# Shaping a nanobody against Providencia ribonuclease H

The target is ribonuclease H from Providencia, possibly a single domain of it: MLHEDFFEFGRSGGTTNKTNTLSVLVDEQPKTIYSEDYHCTLLSDNTLLMTYTSFERQQNIKIKLTHRSSIWLKNSKNQWQLRFHQGTPTGGQ

The starting binder is a nanobody, numbered sequentially along its chain: QVQLVETGGGLVQPGGSLRLSCTASGFTFSRSIMTWYRQAPGKQRELVAVISPDGTGTNYTDSVRGRFTISRDNTKNMVYLQMNSLKPEDTAVYYCNVIQYNSWGQGTQVTVSS

This is the structural model for those sequences.
Amino acid sequence: MLHEDFFEFGRSGGTTNKTNTLSVLVDEQPKTIYSEDYHCTLLSDNTLLMTYTSFERQQNIKIKLTHRSSIWLKNSKNQWQLRFHQGTPTGGQ
Amino acid sequence: QVQLVETGGGLVQPGGSLRLSCTASGFTFSRSIMTWYRQAPGKQRELVAVISPDGTGTNYTDSVRGRFTISRDNTKNMVYLQMNSLKPEDTAVYYCNVIQYNSWGQGTQVTVSS
Repeated sequence: MLHEDFFEFGRSGGTTNKTNTLSVLVDEQPKTIYSEDYHCTLLSDNTLLMTYTSFERQQNIKIKLTHRSSIWLKNSKNQWQLRFHQGTPTGGQ
Repeated sequence: QVQLVETGGGLVQPGGSLRLSCTASGFTFSRSIMTWYRQAPGKQRELVAVISPDGTGTNYTDSVRGRFTISRDNTKNMVYLQMNSLKPEDTAVYYCNVIQYNSWGQGTQVTVSS
């Protein structure tokens, strides 16, 4: 669930917001993305910072390694919304 | 169709232990961020613990850190809360929650009383 002010720096260096993300998700095909090395930080009762490394697999080799961060905000109805996401390529690809 | 069912609550003396379980269905559990919340009588629900999709990233509210442990079994679609060194202030209804779907179970009562 995306926050109204959602903003993202994508792995490719592009930017997106809630409107563009919803449009892209409708058109994209799913692919398997793996993740590891999670760190969860409760910055407050209403704010979660999640960091991790994502990757795809090609012939059992990790490719497209990406350090990722997400900020989730909890509203007064106890609903969590993704407010911010960033992906940064790592490992030289 | 997201369904969460909490079990394992009960009456326990101060200093005791309980293990809560949450069975999940209707979503891809292994990609979910799972949490435990609690609600004491007359209070708002408060976050207790959070766990990453692969189970390796965890965090806790300060009042339970060092006493409670969240874990998950992605082969069984279950999330757990091991509660040790229980105190009367831990008395509450405990709920599991999946962040991505904002879905809740019916809760399980934990009562810590001498």

All structures and outcomes here come from a structural model, so they are predictions that no experiment has checked.

## Contacts across CDR2 and CDR3

What does S to A at position 52 do? This serine, in the binder's CDR2, rests against the target's Y38. The variant scores level with the starting design, which remains the baseline. Alanine keeps the contact, suggesting that the serine hydroxyl is dispensable.

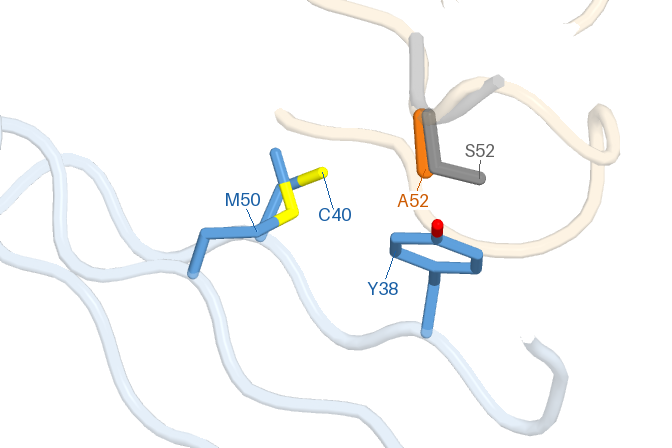
S to A at position 52 near target Y38, C40 and M50, with the old side chain gray, the new one orange and target residues blue. The close-ups each come from a single predicted structure, whose polar contacts are dashed; some don't hold up in repeat predictions, and the text doesn't count them.

How does S to L at position 52 fare together with N to W at position 102? Binder S52 touches target Y38, while N102 in CDR3 meets target Q79 and hydrogen-bonds to the backbone of W80. The pair scores far below the baseline, and the model cannot place the binder reliably. Both substitutions add bulk, so either could crowd the interface.

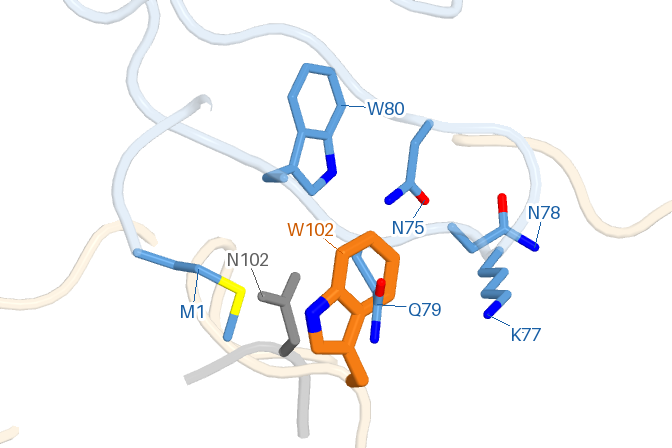
N to W at position 102, laid onto the earlier design's pose, near target N78, Q79 and W80.

What about Q to L at position 100? This CDR3 glutamine only grazes the target's M1 and W72. The substitution is predicted to destabilize the complex severely, leaving the binding orientation uncertain. Such faint original contacts do not explain so large a loss.

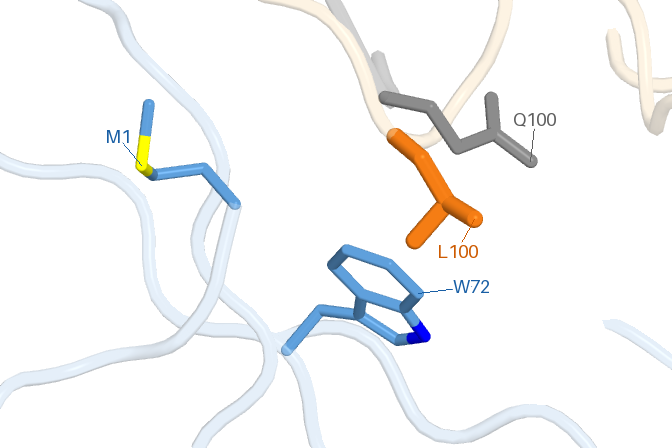
Q to L at position 100 near target M1 and W72.

What follows from I to M at position 33 with I to V at position 99? Binder I33, in CDR1, lies against target M50 and W72, and I99, in CDR3, against target W72 and W80. This variant falls far below the baseline and has no dependable placement. Both substitutions stay hydrophobic, so shape may matter here, though their effects cannot be separated.

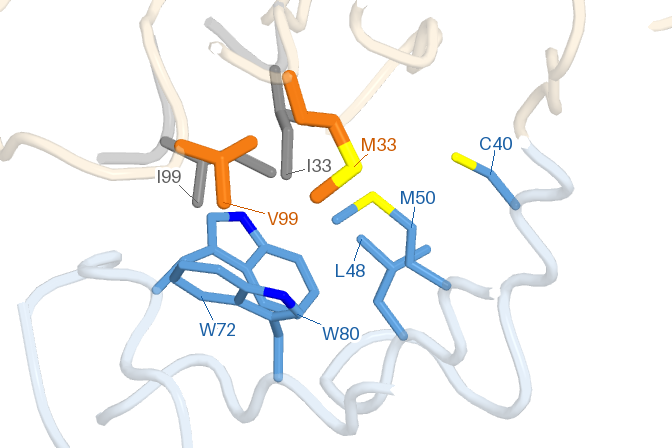
I to M at position 33 and I to V at position 99 near target M50, W72 and W80.

How does the interface respond to V to E at position 50? The CDR2 valine nestles against the target's L42 and L48. The model predicts a much less stable complex and settles on no clear arrangement. Burying a charged carboxylate against two leucines is probably costly, since they cannot replace the water it gives up.

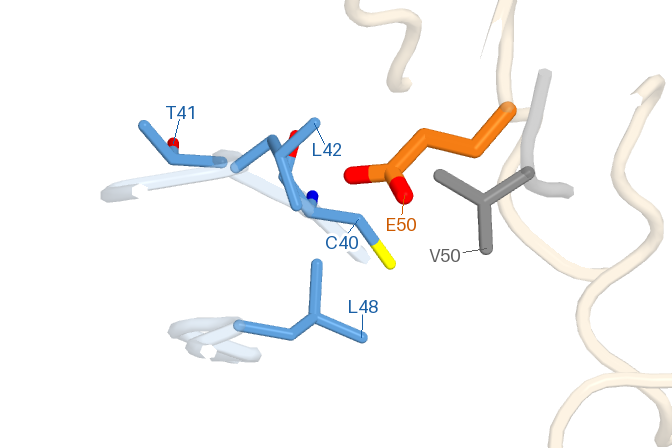
V to E at position 50 near target L42 and L48.

What happens with S to T at position 52 plus I to G at position 99? The serine contacts target Y38, and the isoleucine contacts target W72 and W80. The variant scores far below the baseline, with no trustworthy binding geometry. Glycine removes the side chain that covered both tryptophans, a plausible cause, but the branched threonine may also fit poorly.

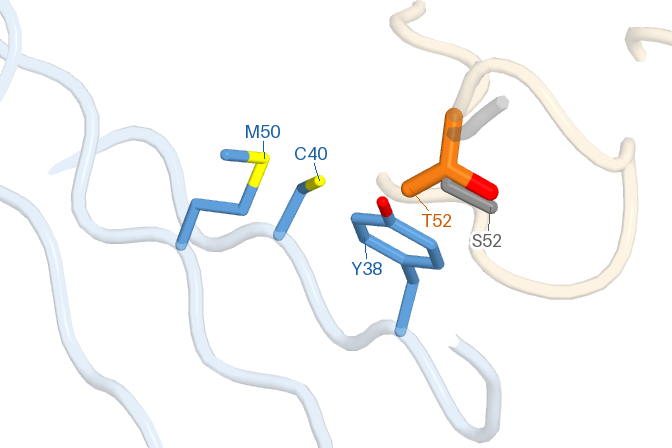
S to T at position 52 near target Y38, C40 and M50.

## The target stretch from I33 to L42

What comes of R to Y at position 31 with G to H at position 57? Binder R31, in CDR1, hydrogen-bonds to the backbone of target I33, while G57 in CDR2 only brushes target Y38 and C40. The pair is predicted to destabilize the complex, and its placement is uncertain. Losing the arginine's bond or crowding position 57 could each be responsible.

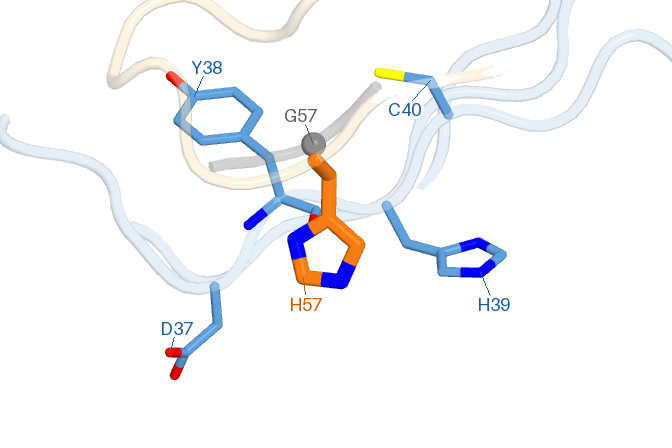
G to H at position 57 near target Y38, H39 and C40.

And G to S at position 57 with T to P at position 58? Both CDR2 residues make only glancing contact, the glycine with target Y38 and C40 and the threonine with C40. The variant scores above the baseline and replaces it.

Binder S57 now lies against target Y38 and H39 and hydrogen-bonds to the backbone of C40, while P58 has no consistent partner. Binder I33 loses touch with target W72, and binder N59 stops packing against C40. The new bond may help anchor the loop and proline may stiffen it, but neither substitution is tested alone.

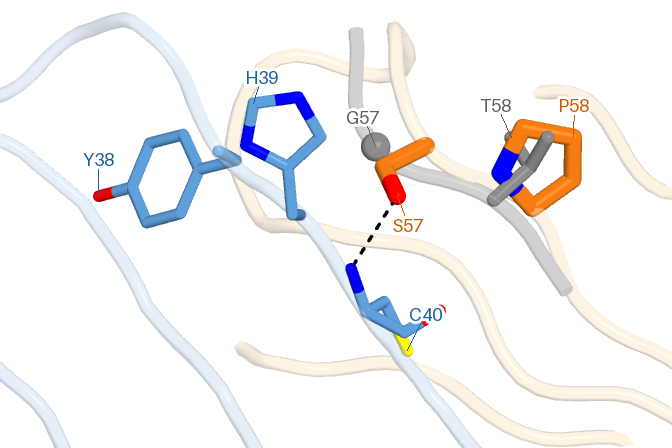
G to S at position 57 and T to P at position 58 near target Y38, H39 and C40.

Does N to D at position 102 make a difference? The binder's asparagine touches target Q79 and hydrogen-bonds to the backbone of W80. Predicted stability is essentially unchanged, so the baseline stands. Aspartate stays against Q79 and bonds to it instead of W80, apparently an even trade.

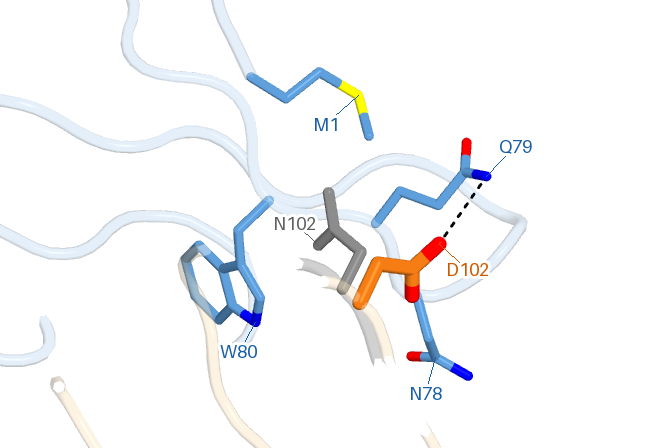
N to D at position 102 near target Q79 and W80.

What is the effect of P to I at position 53? This CDR2 proline sits against the target's Y38. The variant scores below the baseline. Isoleucine still reaches Y38, so the loss may reflect proline's ability to hold the loop's backbone in shape.

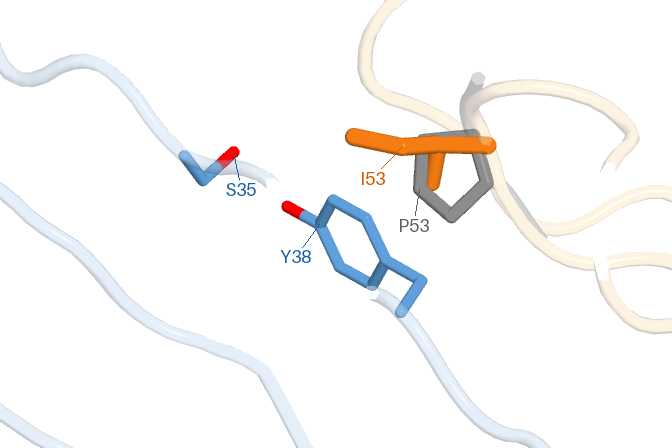
P to I at position 53 near target S35 and Y38.

What does N to D at position 59 bring? The CDR2 asparagine hydrogen-bonds to the backbone of target C40 and rests on L42. This substitution is predicted to stabilize the complex and joins S57 and P58 in the new baseline.

Aspartate still rests on L42 but now bonds to that residue's backbone. A carboxylate is a good acceptor for a backbone NH, and with binder S57 already engaging C40, the shift may spread the anchoring along the target's strand.

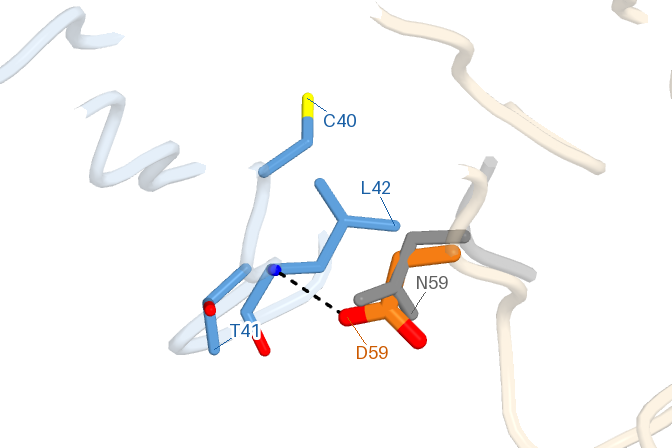
N to D at position 59 near target C40, T41 and L42.

## Around W72 and the H39 strand

Does Q to E at position 100 matter? The binder's glutamine lies at the fringe of target M1 and W72. The variant scores about the same, and the baseline is kept. Glutamate has a similar shape and is just as loosely engaged, so its charge probably stays in water.

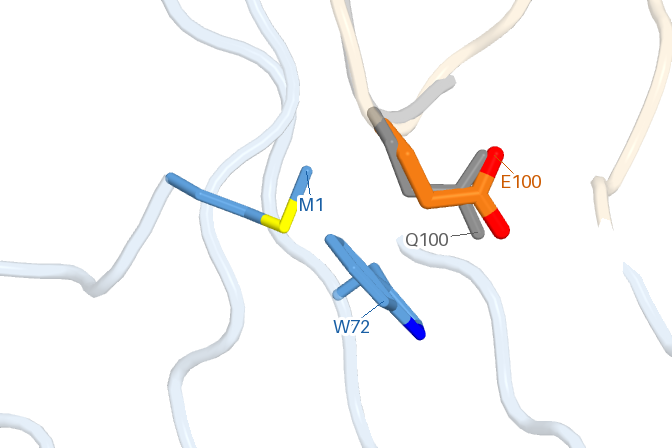
Q to E at position 100 near target M1 and W72.

How do T to W at position 56 and S to L at position 57 fare together? In CDR2, T56 skims target Y38, while S57 touches H39 and bonds to the backbone of C40. The pair is predicted to destabilize the complex.

Binder W56 reaches target D37 and H39, and L57 stays against H39, bonding to C40 through its own backbone. Binder D54 gains bonds to the backbones of target D37 and Y38, while binder I33 trades target L48 for W72. These added contacts may fail to offset the missing serine hydroxyl or the extra bulk.

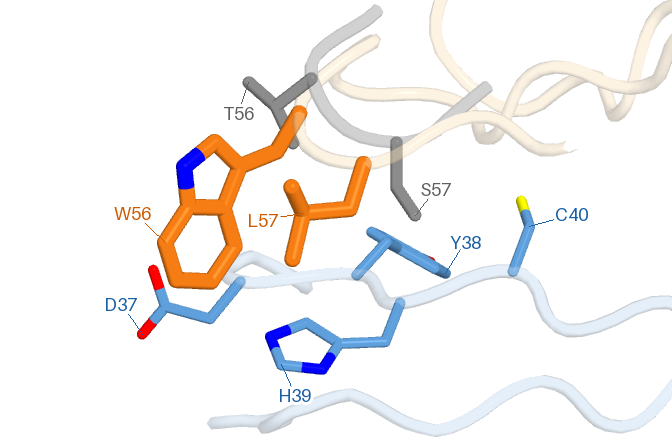
T to W at position 56 and S to L at position 57 near target D37, Y38, H39 and C40.

What about S to R at position 57 alone? Again, the serine meets target H39 and the backbone of C40. The variant lands far below the baseline. Yet arginine touches Y38, bonds to H39 and forms a backbone-to-backbone bond with C40, while binder D59 gains target T41. The contacts do not explain the drop, though a preference for small residues would fit every variant at this position.

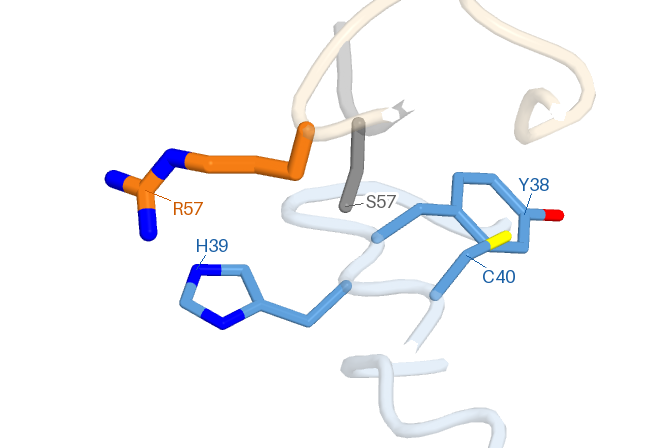
S to R at position 57 near target Y38, H39 and C40.

What does P to R at position 58 change? The binder's proline makes only marginal contact with target C40. The score hardly moves, and the baseline keeps proline. Arginine is equally detached, while binder D59 gains target T41 and binder I33 loses target L48. This tolerance hints that S57 supplied more of the earlier gain than P58.

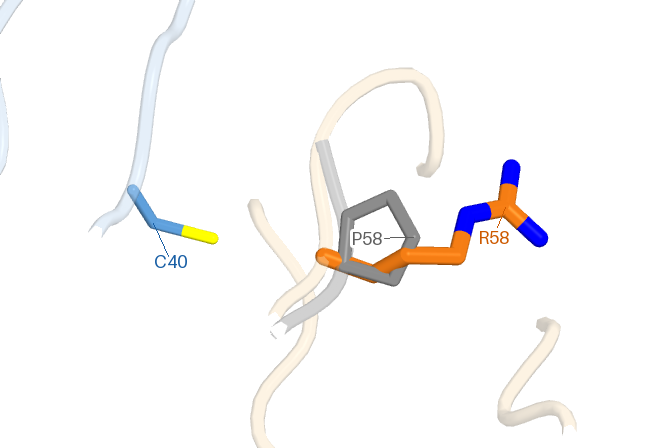
P to R at position 58 near target C40.

What results from I to M at position 99 with Q to V at position 100? In CDR3, the isoleucine covers target W72 and W80, and the glutamine grazes M1 and W72. The pair scores on a par with the baseline and is not carried forward.

Binder M99 keeps both tryptophans and adds target L48, V100 settles against W72, and binder T61 meets target D45. Binder I33 and V50 both lose L48, so the packing seems merely redistributed. Valine's tolerance here also argues against blaming hydrophobicity alone for leucine's result at position 100.

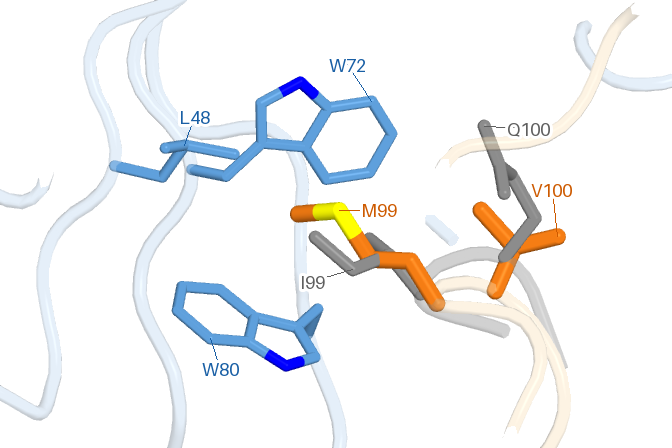
I to M at position 99 and Q to V at position 100 near target L48, W72 and W80.

How does P to T at position 53 compare? The binder's proline leans on target Y38. Threonine is predicted to destabilize the complex greatly. It keeps the Y38 contact, but binder R31 loses its bond to target I33, and binder I33 loses target L48. As with isoleucine, removing proline may loosen CDR2, here disturbing neighboring CDR1 too.

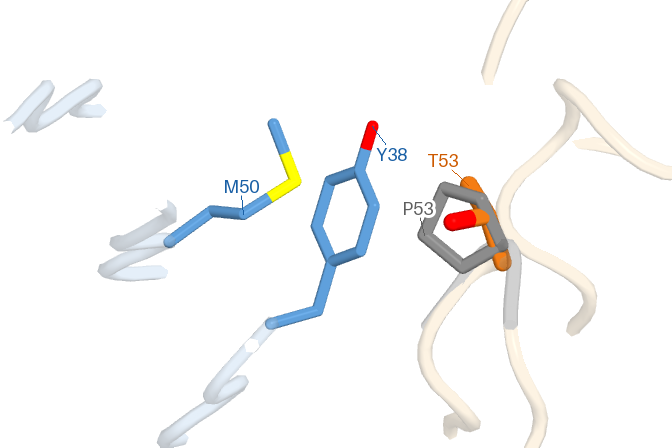
P to T at position 53 near target Y38 and M50.

## What this target wants

The best design carries G to S at position 57, T to P at position 58 and N to D at position 59: QVQLVETGGGLVQPGGSLRLSCTASGFTFSRSIMTWYRQAPGKQRELVAVISPDGTSPDYTDSVRGRFTISRDNTKNMVYLQMNSLKPEDTAVYYCNVIQYNSWGQGTQVTVSS

It scores far above the starting design, although the modelled interface is only moderately confident.

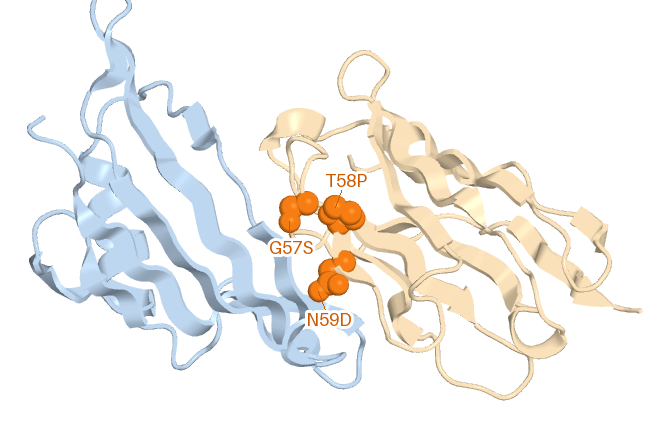
The final complex, with the target pale blue, the binder pale orange and side chains that differ from the start as orange spheres.

The predictions favor a hydrophobic center, with binder I33, L47, V50 and I99 covering target L42, L48, M50, W72 and W80. Beside it, they favor compact hydrogen-bonding residues, binder S57 and D59, facing the backbone of target C40 and L42. Against target Y38, they favor proline at binder position 53 and serine or alanine at 52.

Binder R31 bonds to the backbone of target I33, and N102 meets target Q79, where aspartate serves equally well. Framework residues Y37, R45 and W104 engage target K74, N78 and W80, but their preferences are untested.

The predictions argue against glutamate at binder position 50, replacing P53, large residues at 57 and leucine at 100. Shrinking I99 or enlarging S52 also looks risky, although those substitutions appear only in pairs. Extra contacts alone are a poor guide to predicted stability on this surface.